Client: What is the target, and where does the binder sit?

Consultant: It is an excisionase family DNA binding protein from Actinomycetes. The binder, a nanobody, is modelled against a site of loops and neighbouring helices that mixes acidic, polar and nonpolar residues. All structures and binding outcomes here are computed rather than measured.

Client: The target sequence is: MNEWLTVDLVAQRVNRHKVTVRRALESGEMHGHQTGRGGRWSVAAAAIDAWVQGIDGVDACGCAKARGVP

The starting nanobody is: EVQLVESGGGVVQPGGSLRLSCAASGFTISSAVMYWYRQAAGIERELIASIHRNGKTYYVDSVKGRFTISRDNSENTMYLQMNSLRAEDTGLYYCTAWDVGDGEGGGSGVIYWGQGTLVTVSS

Here is the predicted structure of the unmutated complex.
Amino acid sequence: MNEWLTVDLVAQRVNRHKVTVRRALESGEMHGHQTGRGGRWSVAAAAIDAWVQGIDGVDACGCAKARGVP
Amino acid sequence: EVQLVESGGGVVQPGGSLRLSCAASGFTISSAVMYWYRQAAGIERELIASIHRNGKTYYVDSVKGRFTISRDNSENTMYLQMNSLRAEDTGLYYCTAWDVGDGEGGGSGVIYWGQGTLVTVSS
Repeated sequence: MNEWLTVDLVAQRVNRHKVTVRRALESGEMHGHQTGRGGRWSVAAAAIDAWVQGIDGVDACGCAKARGVP
Repeated sequence: EVQLVESGGGVVQPGGSLRLSCAASGFTISSAVMYWYRQAAGIERELIASIHRNGKTYYVDSVKGRFTISRDNSENTMYLQMNSLRAEDTGLYYCTAWDVGDGEGGGSGVIYWGQGTLVTVSS
């Protein structure tokens, strides 16, 4: 079961300022999903772990696999 | 309408080099995280390299030091420079794009894939 966290909870979990977390999400270094314009971020726990380890977390939530590539 | 078109694949000898291109249309690559995946026969596709919106890169250990991902925003094209190729590098190479959080897609994992370009490393 993937656990999903908000920016504030991610910041608490990794002990970093939420500005740092938000910048990582916006650049794509941390893989996350944002709902609509200016909406809240949702981040899978596995993507946070990948970011901490310095690996790309794009596959952490399964969204790339679920797209049905031709 | 988004399209990603890979090119540059071919047959090379071990130790050789190739440069793959991924030409994008329908979006601006600077707004996306761009990736190269590789798929060998009978194996699931694997992520091998990423270039993030801020220009930072990621490589899996098996290609680190041999492959370089880059992009040219003025040409809307991403590249993969592959040096010191080995037989295990043989496979179908895909470029992908993840549109990170805008007002329309909201970062919901809209991921686009190319059709792939074949790289064969054999003597």

Numbering runs sequentially along each chain, not by an antibody scheme. What does the nanobody mutation I111→G do?

Consultant: It ranks lower than the start, our parent sequence. I111, in the CDR3 loop, rests against target C63 and A64. Glycine removes that hydrophobic side chain and loosens the backbone, either of which may explain why the candidate has no reliable pose.

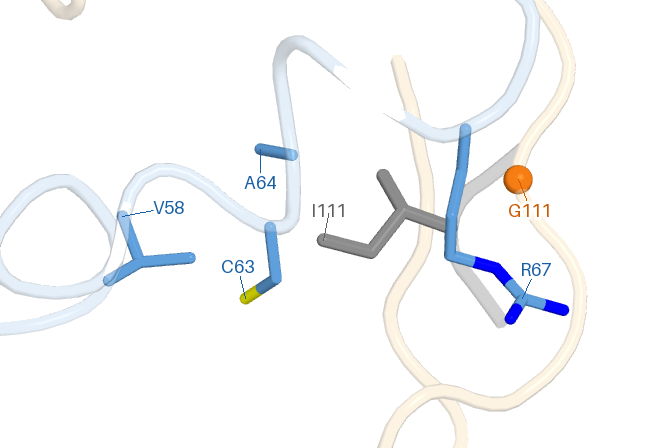
I111→G, with the old side chain gray, the new residue orange, and target V58, C63, A64 and R67 blue. In every panel, a dashed line is a polar contact in that particular model; the description keeps to bonds found in a majority of the models.

Client: What about R53→Q with K56→Y, in CDR2?

Consultant: That is a large predicted loss. R53 hydrogen bonds to the backbone of target E26 and S27, while K56 forms a salt bridge with target E29. The candidate cannot be placed confidently. Removing positive charge near an acidic residue is a plausible cause, though the mutations are not separated.

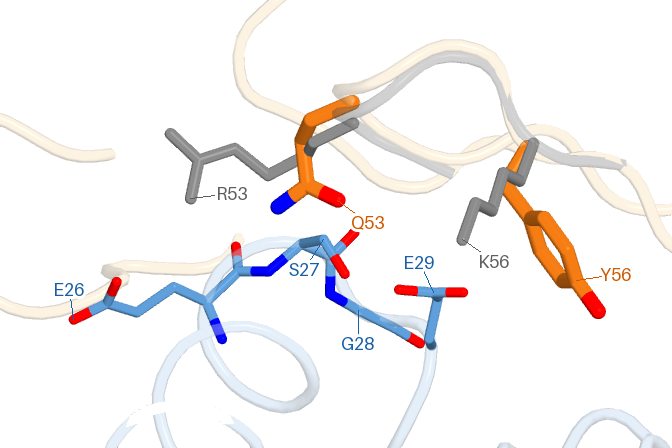
R53→Q and K56→Y, overlaid on the parent pose beside target E26, S27 and E29.

Client: And Y58→I with G106→T?

Consultant: The candidate ranks about level, so the parent sequence stays. In CDR2, Y58 lies against target I55 and D56, which isoleucine only grazes. Position 106, in CDR3, has no steady contact either way. The aromatic ring at 58 seems to contribute little.

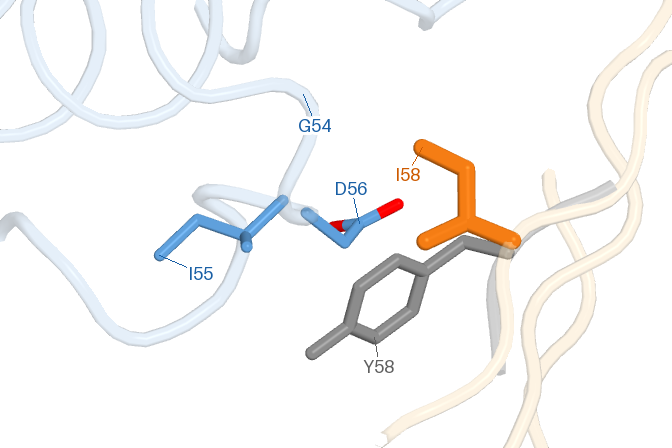
Y58→I beside target G54, I55 and D56.

Client: How does W98→L with G106→D fare?

Consultant: It scores far below the parent sequence. W98, in CDR3, packs against target G28 and H31, whereas G106 has no settled partner. No dependable pose emerges, and the smaller side chain, the added charge or both could be responsible.

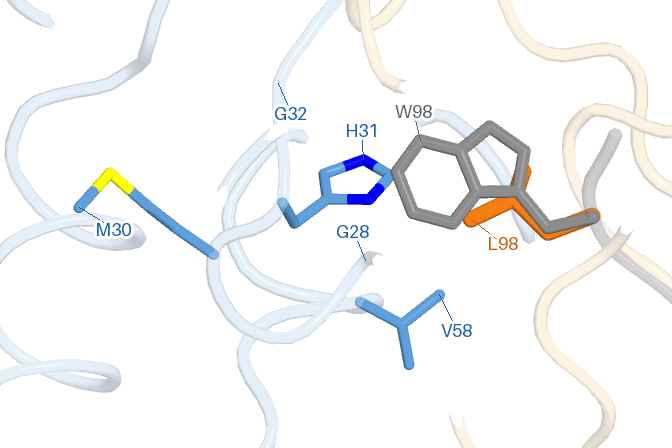
W98→L, overlaid on the parent pose near target G28, H31 and V58.

Client: Suppose G106→D comes with G107→E?

Consultant: By the model, that is much less likely to bind. G107 only brushes target G32, H33 and Q34, so lost contacts hardly explain it, and the new pose is uncertain. CDR3 may tolerate extra negative charge or reduced flexibility poorly.

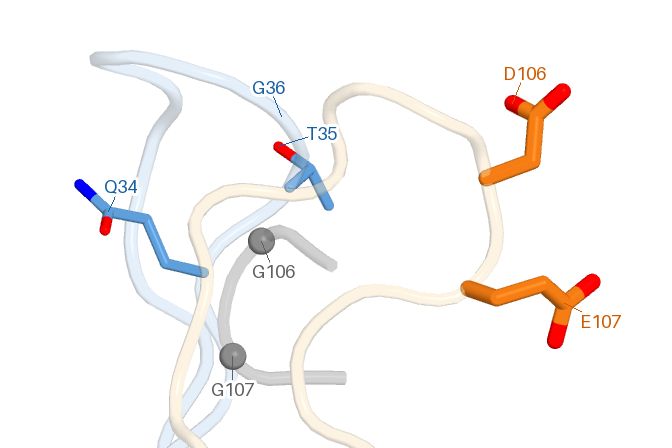
G106→D and G107→E, overlaid on the parent pose near target Q34, T35 and G36.

Client: What of D102→N with G109→L, also in CDR3?

Consultant: It ranks far lower. D102 merely skims target G36 and R37, while the G109 backbone hydrogen bonds to target H33. Leucine might crowd that close approach, but with paired mutations and no trustworthy pose, this is conjecture.

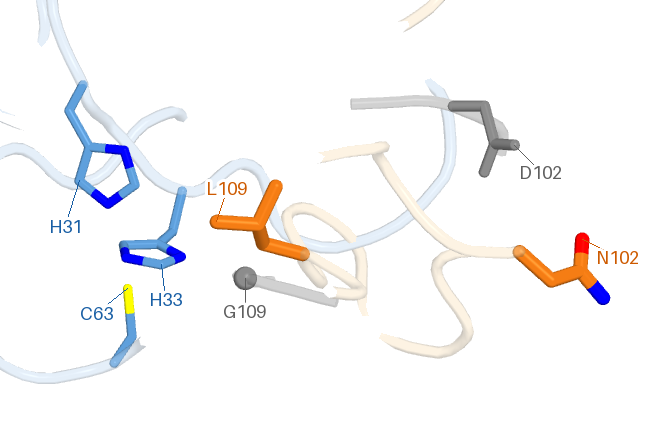
D102→N and G109→L, overlaid on the parent pose with target H31, H33 and C63.

Client: And W98→L alone?

Consultant: It is predicted to bind worse. The pose is unresolved, and leucine probably cannot replace tryptophan's broad, flat face against target G28 and H31. The loss was larger alongside G106→D, suggesting that aspartate adds its own cost.

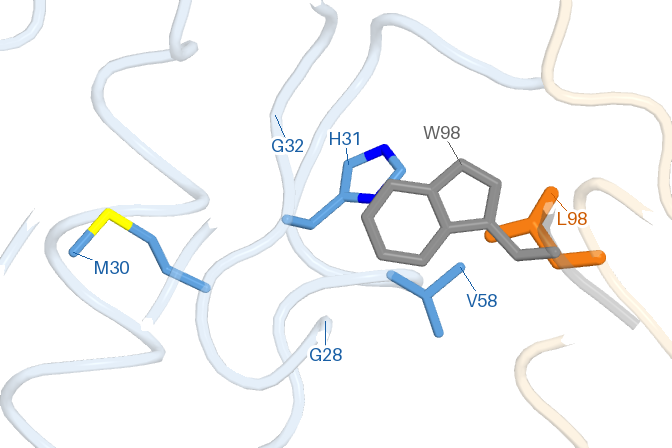
W98→L near target G28, H31 and V58.

Client: What happens with Y35→F, in CDR1?

Consultant: A large predicted loss follows. Y35 leans on target V58, and with phenylalanine the model finds no convincing placement. Only the hydroxyl is removed, so it appears to matter, although this packing contact does not explain why.

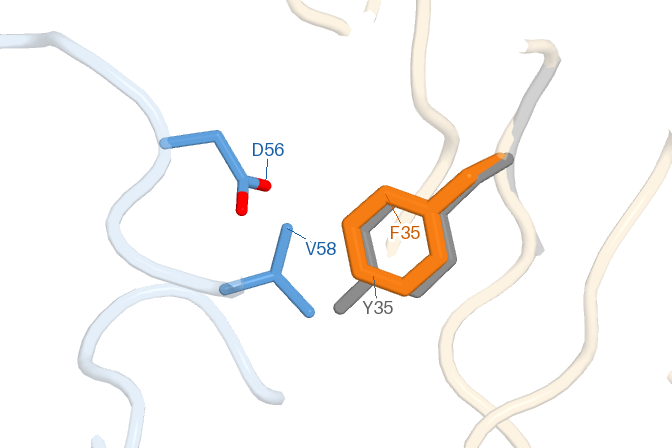
Y35→F, overlaid on the parent pose beside target D56 and V58.

Client: How about Y58→L?

Consultant: The ranking is essentially unchanged, and the start remains the parent sequence. Leucine keeps tyrosine's contact with target D56 but not with I55. As with isoleucine, a nonpolar substitute seems to serve about as well as the ring.

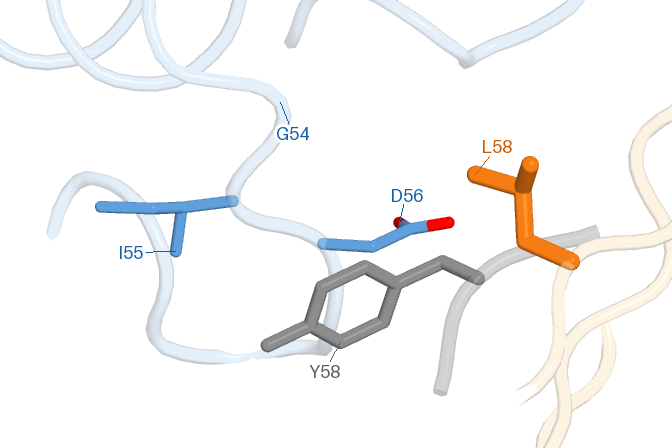
Y58→L beside target G54, I55 and D56.

Client: And Y58→R?

Consultant: This is a predicted gain, and the candidate becomes the parent sequence. Where tyrosine only packed, arginine forms a salt bridge with target D56 and hydrogen bonds to the backbone of target E29, G54 and I55. Its long, positive side chain probably suits this cluster of oxygen atoms. Nanobody Y35 also gains contact with target D56.

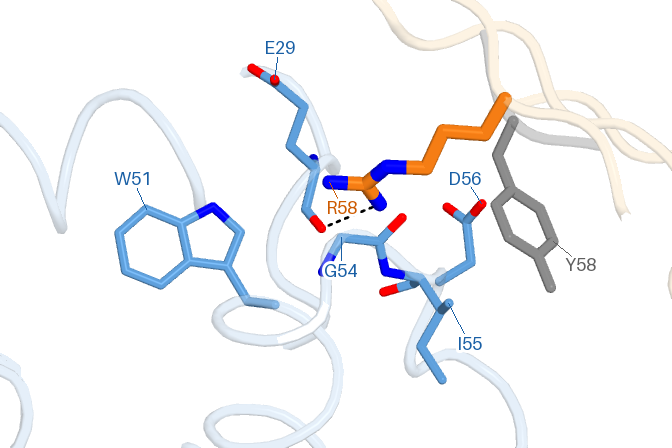
Y58→R among target E29, G54, I55 and D56.

Client: What do G106→A and S108→T do together?

Consultant: They score above the parent sequence, and both carry forward. Neither CDR3 position had a steady contact. Now A106 touches target W4, and the T108 backbone hydrogen bonds to target H33. Nanobody G103 gains a backbone bond with target G36, and nanobody W98 trades target G28 for H33 and A64. The loop may be better seated, though neither mutation can take sole credit.

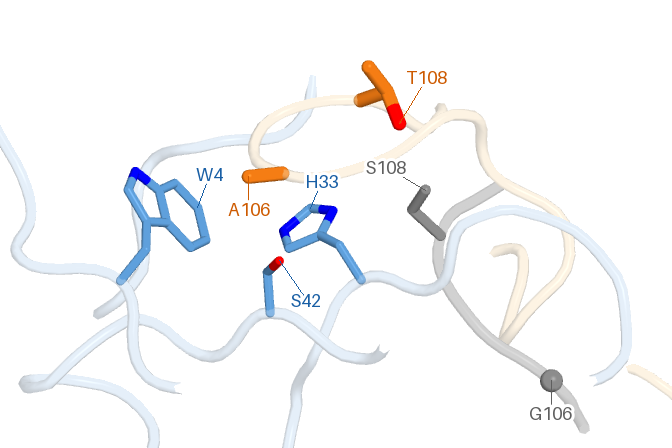
G106→A and S108→T near target W4, H33 and S42, with the old binder overlaid on the new pose.

Client: How does R58→D with V110→Q compare?

Consultant: It is predicted to bind much worse. Aspartate puts negative charge where R58 paired with target D56, so repulsion is plausible. Glutamine also replaces a CDR3 valine that rested on target R67. No reliable pose remains, and either mutation could contribute.

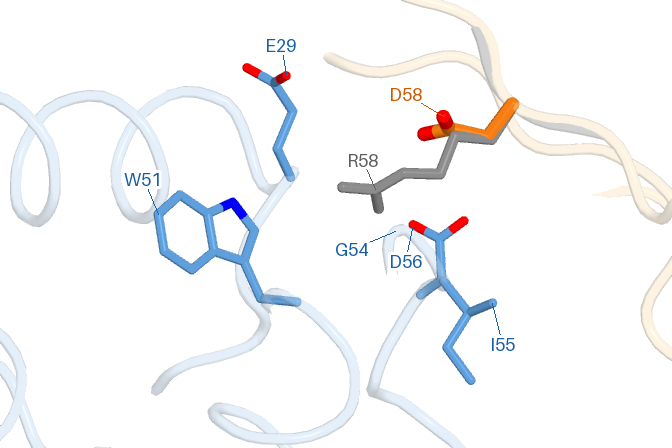
R58→D, overlaid on the parent pose near target E29, G54 and D56.

Client: And G107→F with I111→M?

Consultant: That candidate ranks higher and becomes the parent sequence. Glycine at 107 made only glancing contacts, whereas phenylalanine packs against target W41. I111 had lain against target A64 and A66, with backbone bonds to K65 and R67, while methionine just grazes target V58 and R67. The pose shifts: nanobody W113 meets target V69, and the recently gained contacts of nanobody G103, A106 and T108 disappear. The aromatic pairing may outweigh those losses, but its effect is not isolated.

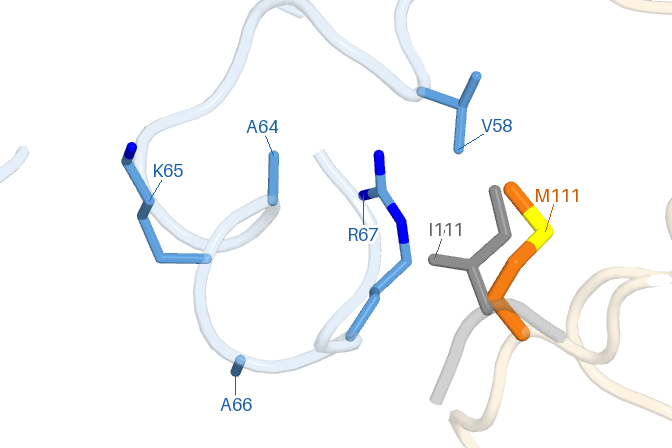
I111→M near target V58, A64, K65, A66 and R67.

Client: What does H52→L do, in CDR2?

Consultant: It scores far below the parent sequence. Leucine still covers target G28 and E29 but cannot make histidine's hydrogen bond to target D56. Nanobody N54 and R58 also lose hydrogen bonds to target E29 and G54, respectively. New salt bridges to target E29 and R37 apparently fail to compensate, suggesting that histidine supports a polar network.

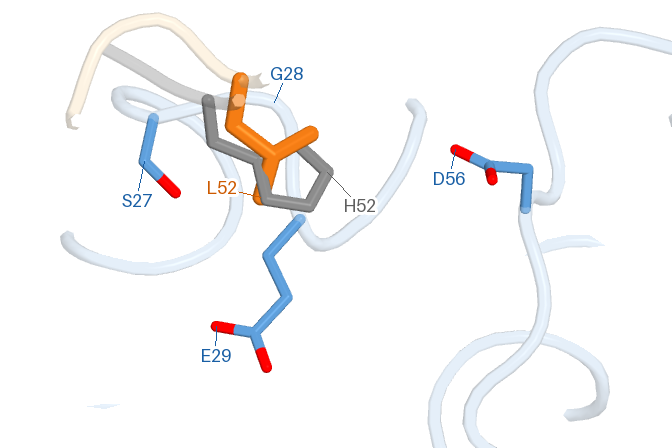
H52→L beside target G28, E29 and D56.

Client: And Y35→D?

Consultant: The model makes it much less likely to bind. Y35 sits against target D56 and V58, and with aspartate the placement is uncertain. Lost packing and repulsion from target D56 are plausible. Given the phenylalanine result, this position seems to need the whole tyrosine.

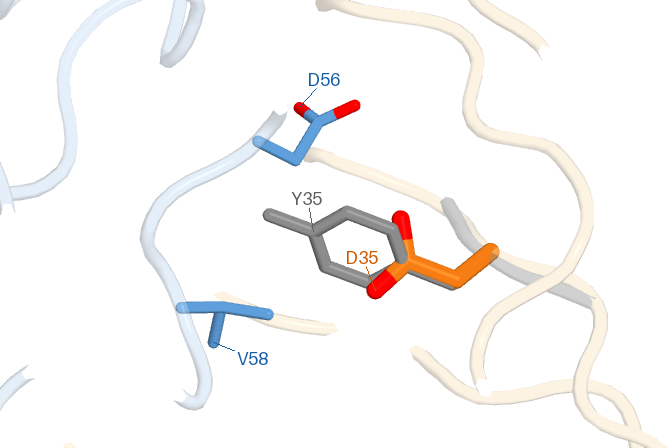
Y35→D, overlaid on the parent pose beside target D56 and V58.

Client: What about H52→S with K56→N?

Consultant: The pair ranks lower. Serine scarcely reaches target G28 and E29 and lacks the bond to target D56. Asparagine hydrogen bonds to target E29 in place of lysine's salt bridge. Nanobody R58 also loses its salt bridge to target D56, although nanobody Y35 gains a hydrogen bond there. Weaker charge pairing may be the cost.

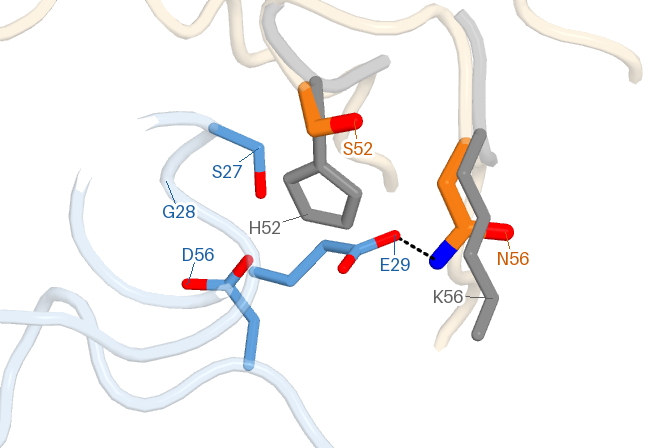
H52→S and K56→N beside target S27, G28, E29 and D56.

Client: How do N54→F and R58→Y fare?

Consultant: They bring a large predicted loss. In CDR2, phenylalanine keeps N54's contact with target S27 but drops its hydrogen bond to target E29. Tyrosine lies against target I55 and D56 without arginine's polar bonds, and nanobody F107 leaves target W41. Packing seems a poor substitute for those bonds.

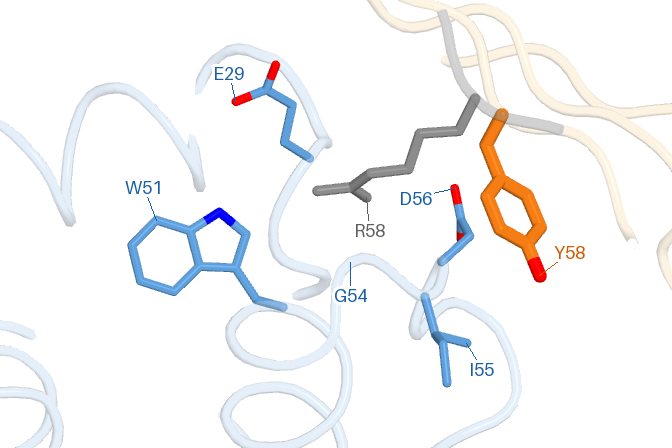
R58→Y among target E29, G54, I55 and D56.

Client: And H52→L with R58→L?

Consultant: This candidate ranks far lower. L52 touches target G28 and E29, and L58 touches target D56, but neither side chain can hydrogen bond or pair charges. Nanobody N54 loses its bond to target E29 too. A new bond from nanobody Y35 to target D56 appears insufficient to replace the network.

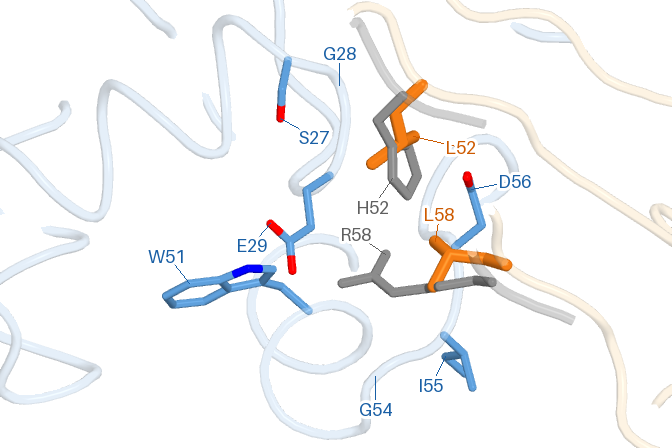
H52→L and R58→L near target G28, E29, G54 and D56.

Client: Which candidate is best overall?

Consultant: The one carrying Y58→R, G106→A, G107→F, S108→T and I111→M. It is predicted to bind far better than the start, with a confidently modelled interface.

Its sequence is: EVQLVESGGGVVQPGGSLRLSCAASGFTISSAVMYWYRQAAGIERELIASIHRNGKTRYVDSVKGRFTISRDNSENTMYLQMNSLRAEDTGLYYCTAWDVGDGEGAFTGVMYWGQGTLVTVSS

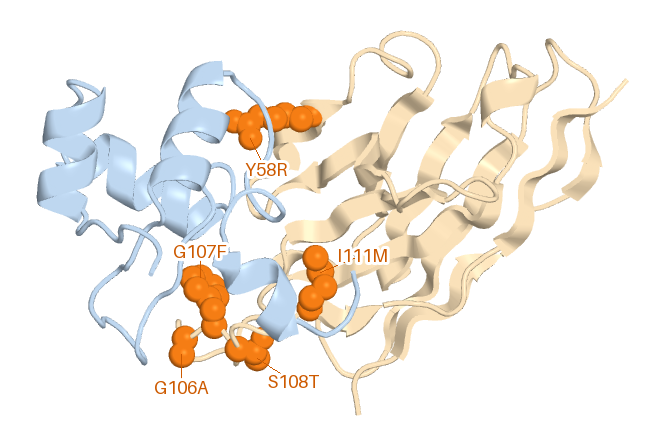
The whole final complex, with the target pale blue, the binder pale orange and side chains that differ from the start as orange spheres.

Client: So what does this target want from a binder?

Consultant: The predictions favor hydrogen bond donors and positive charge around target E29 and D56. The nanobody supplies these through R58 and H52, the best supported choices, along with S50, N54 and K56. Nearby, its R53 bonds to the target backbone and its Y37 to target D59. The predictions also favor tyrosine at 35, against target D56 and V58, and tryptophan at 98, against target H31 and H33. In the best CDR3, F107 meets target W41, while E104 and A106 meet target R37, though the gains in that loop come only from paired mutations.

By the model, a design should avoid shrinking W98, stripping the side chain from 111, removing the Y35 hydroxyl, or trading the polar bonds at 52 and 58 for packing alone. Acidic residues at 35, 58, 106 and 107 also look unfavorable, although only position 35 shows this in isolation.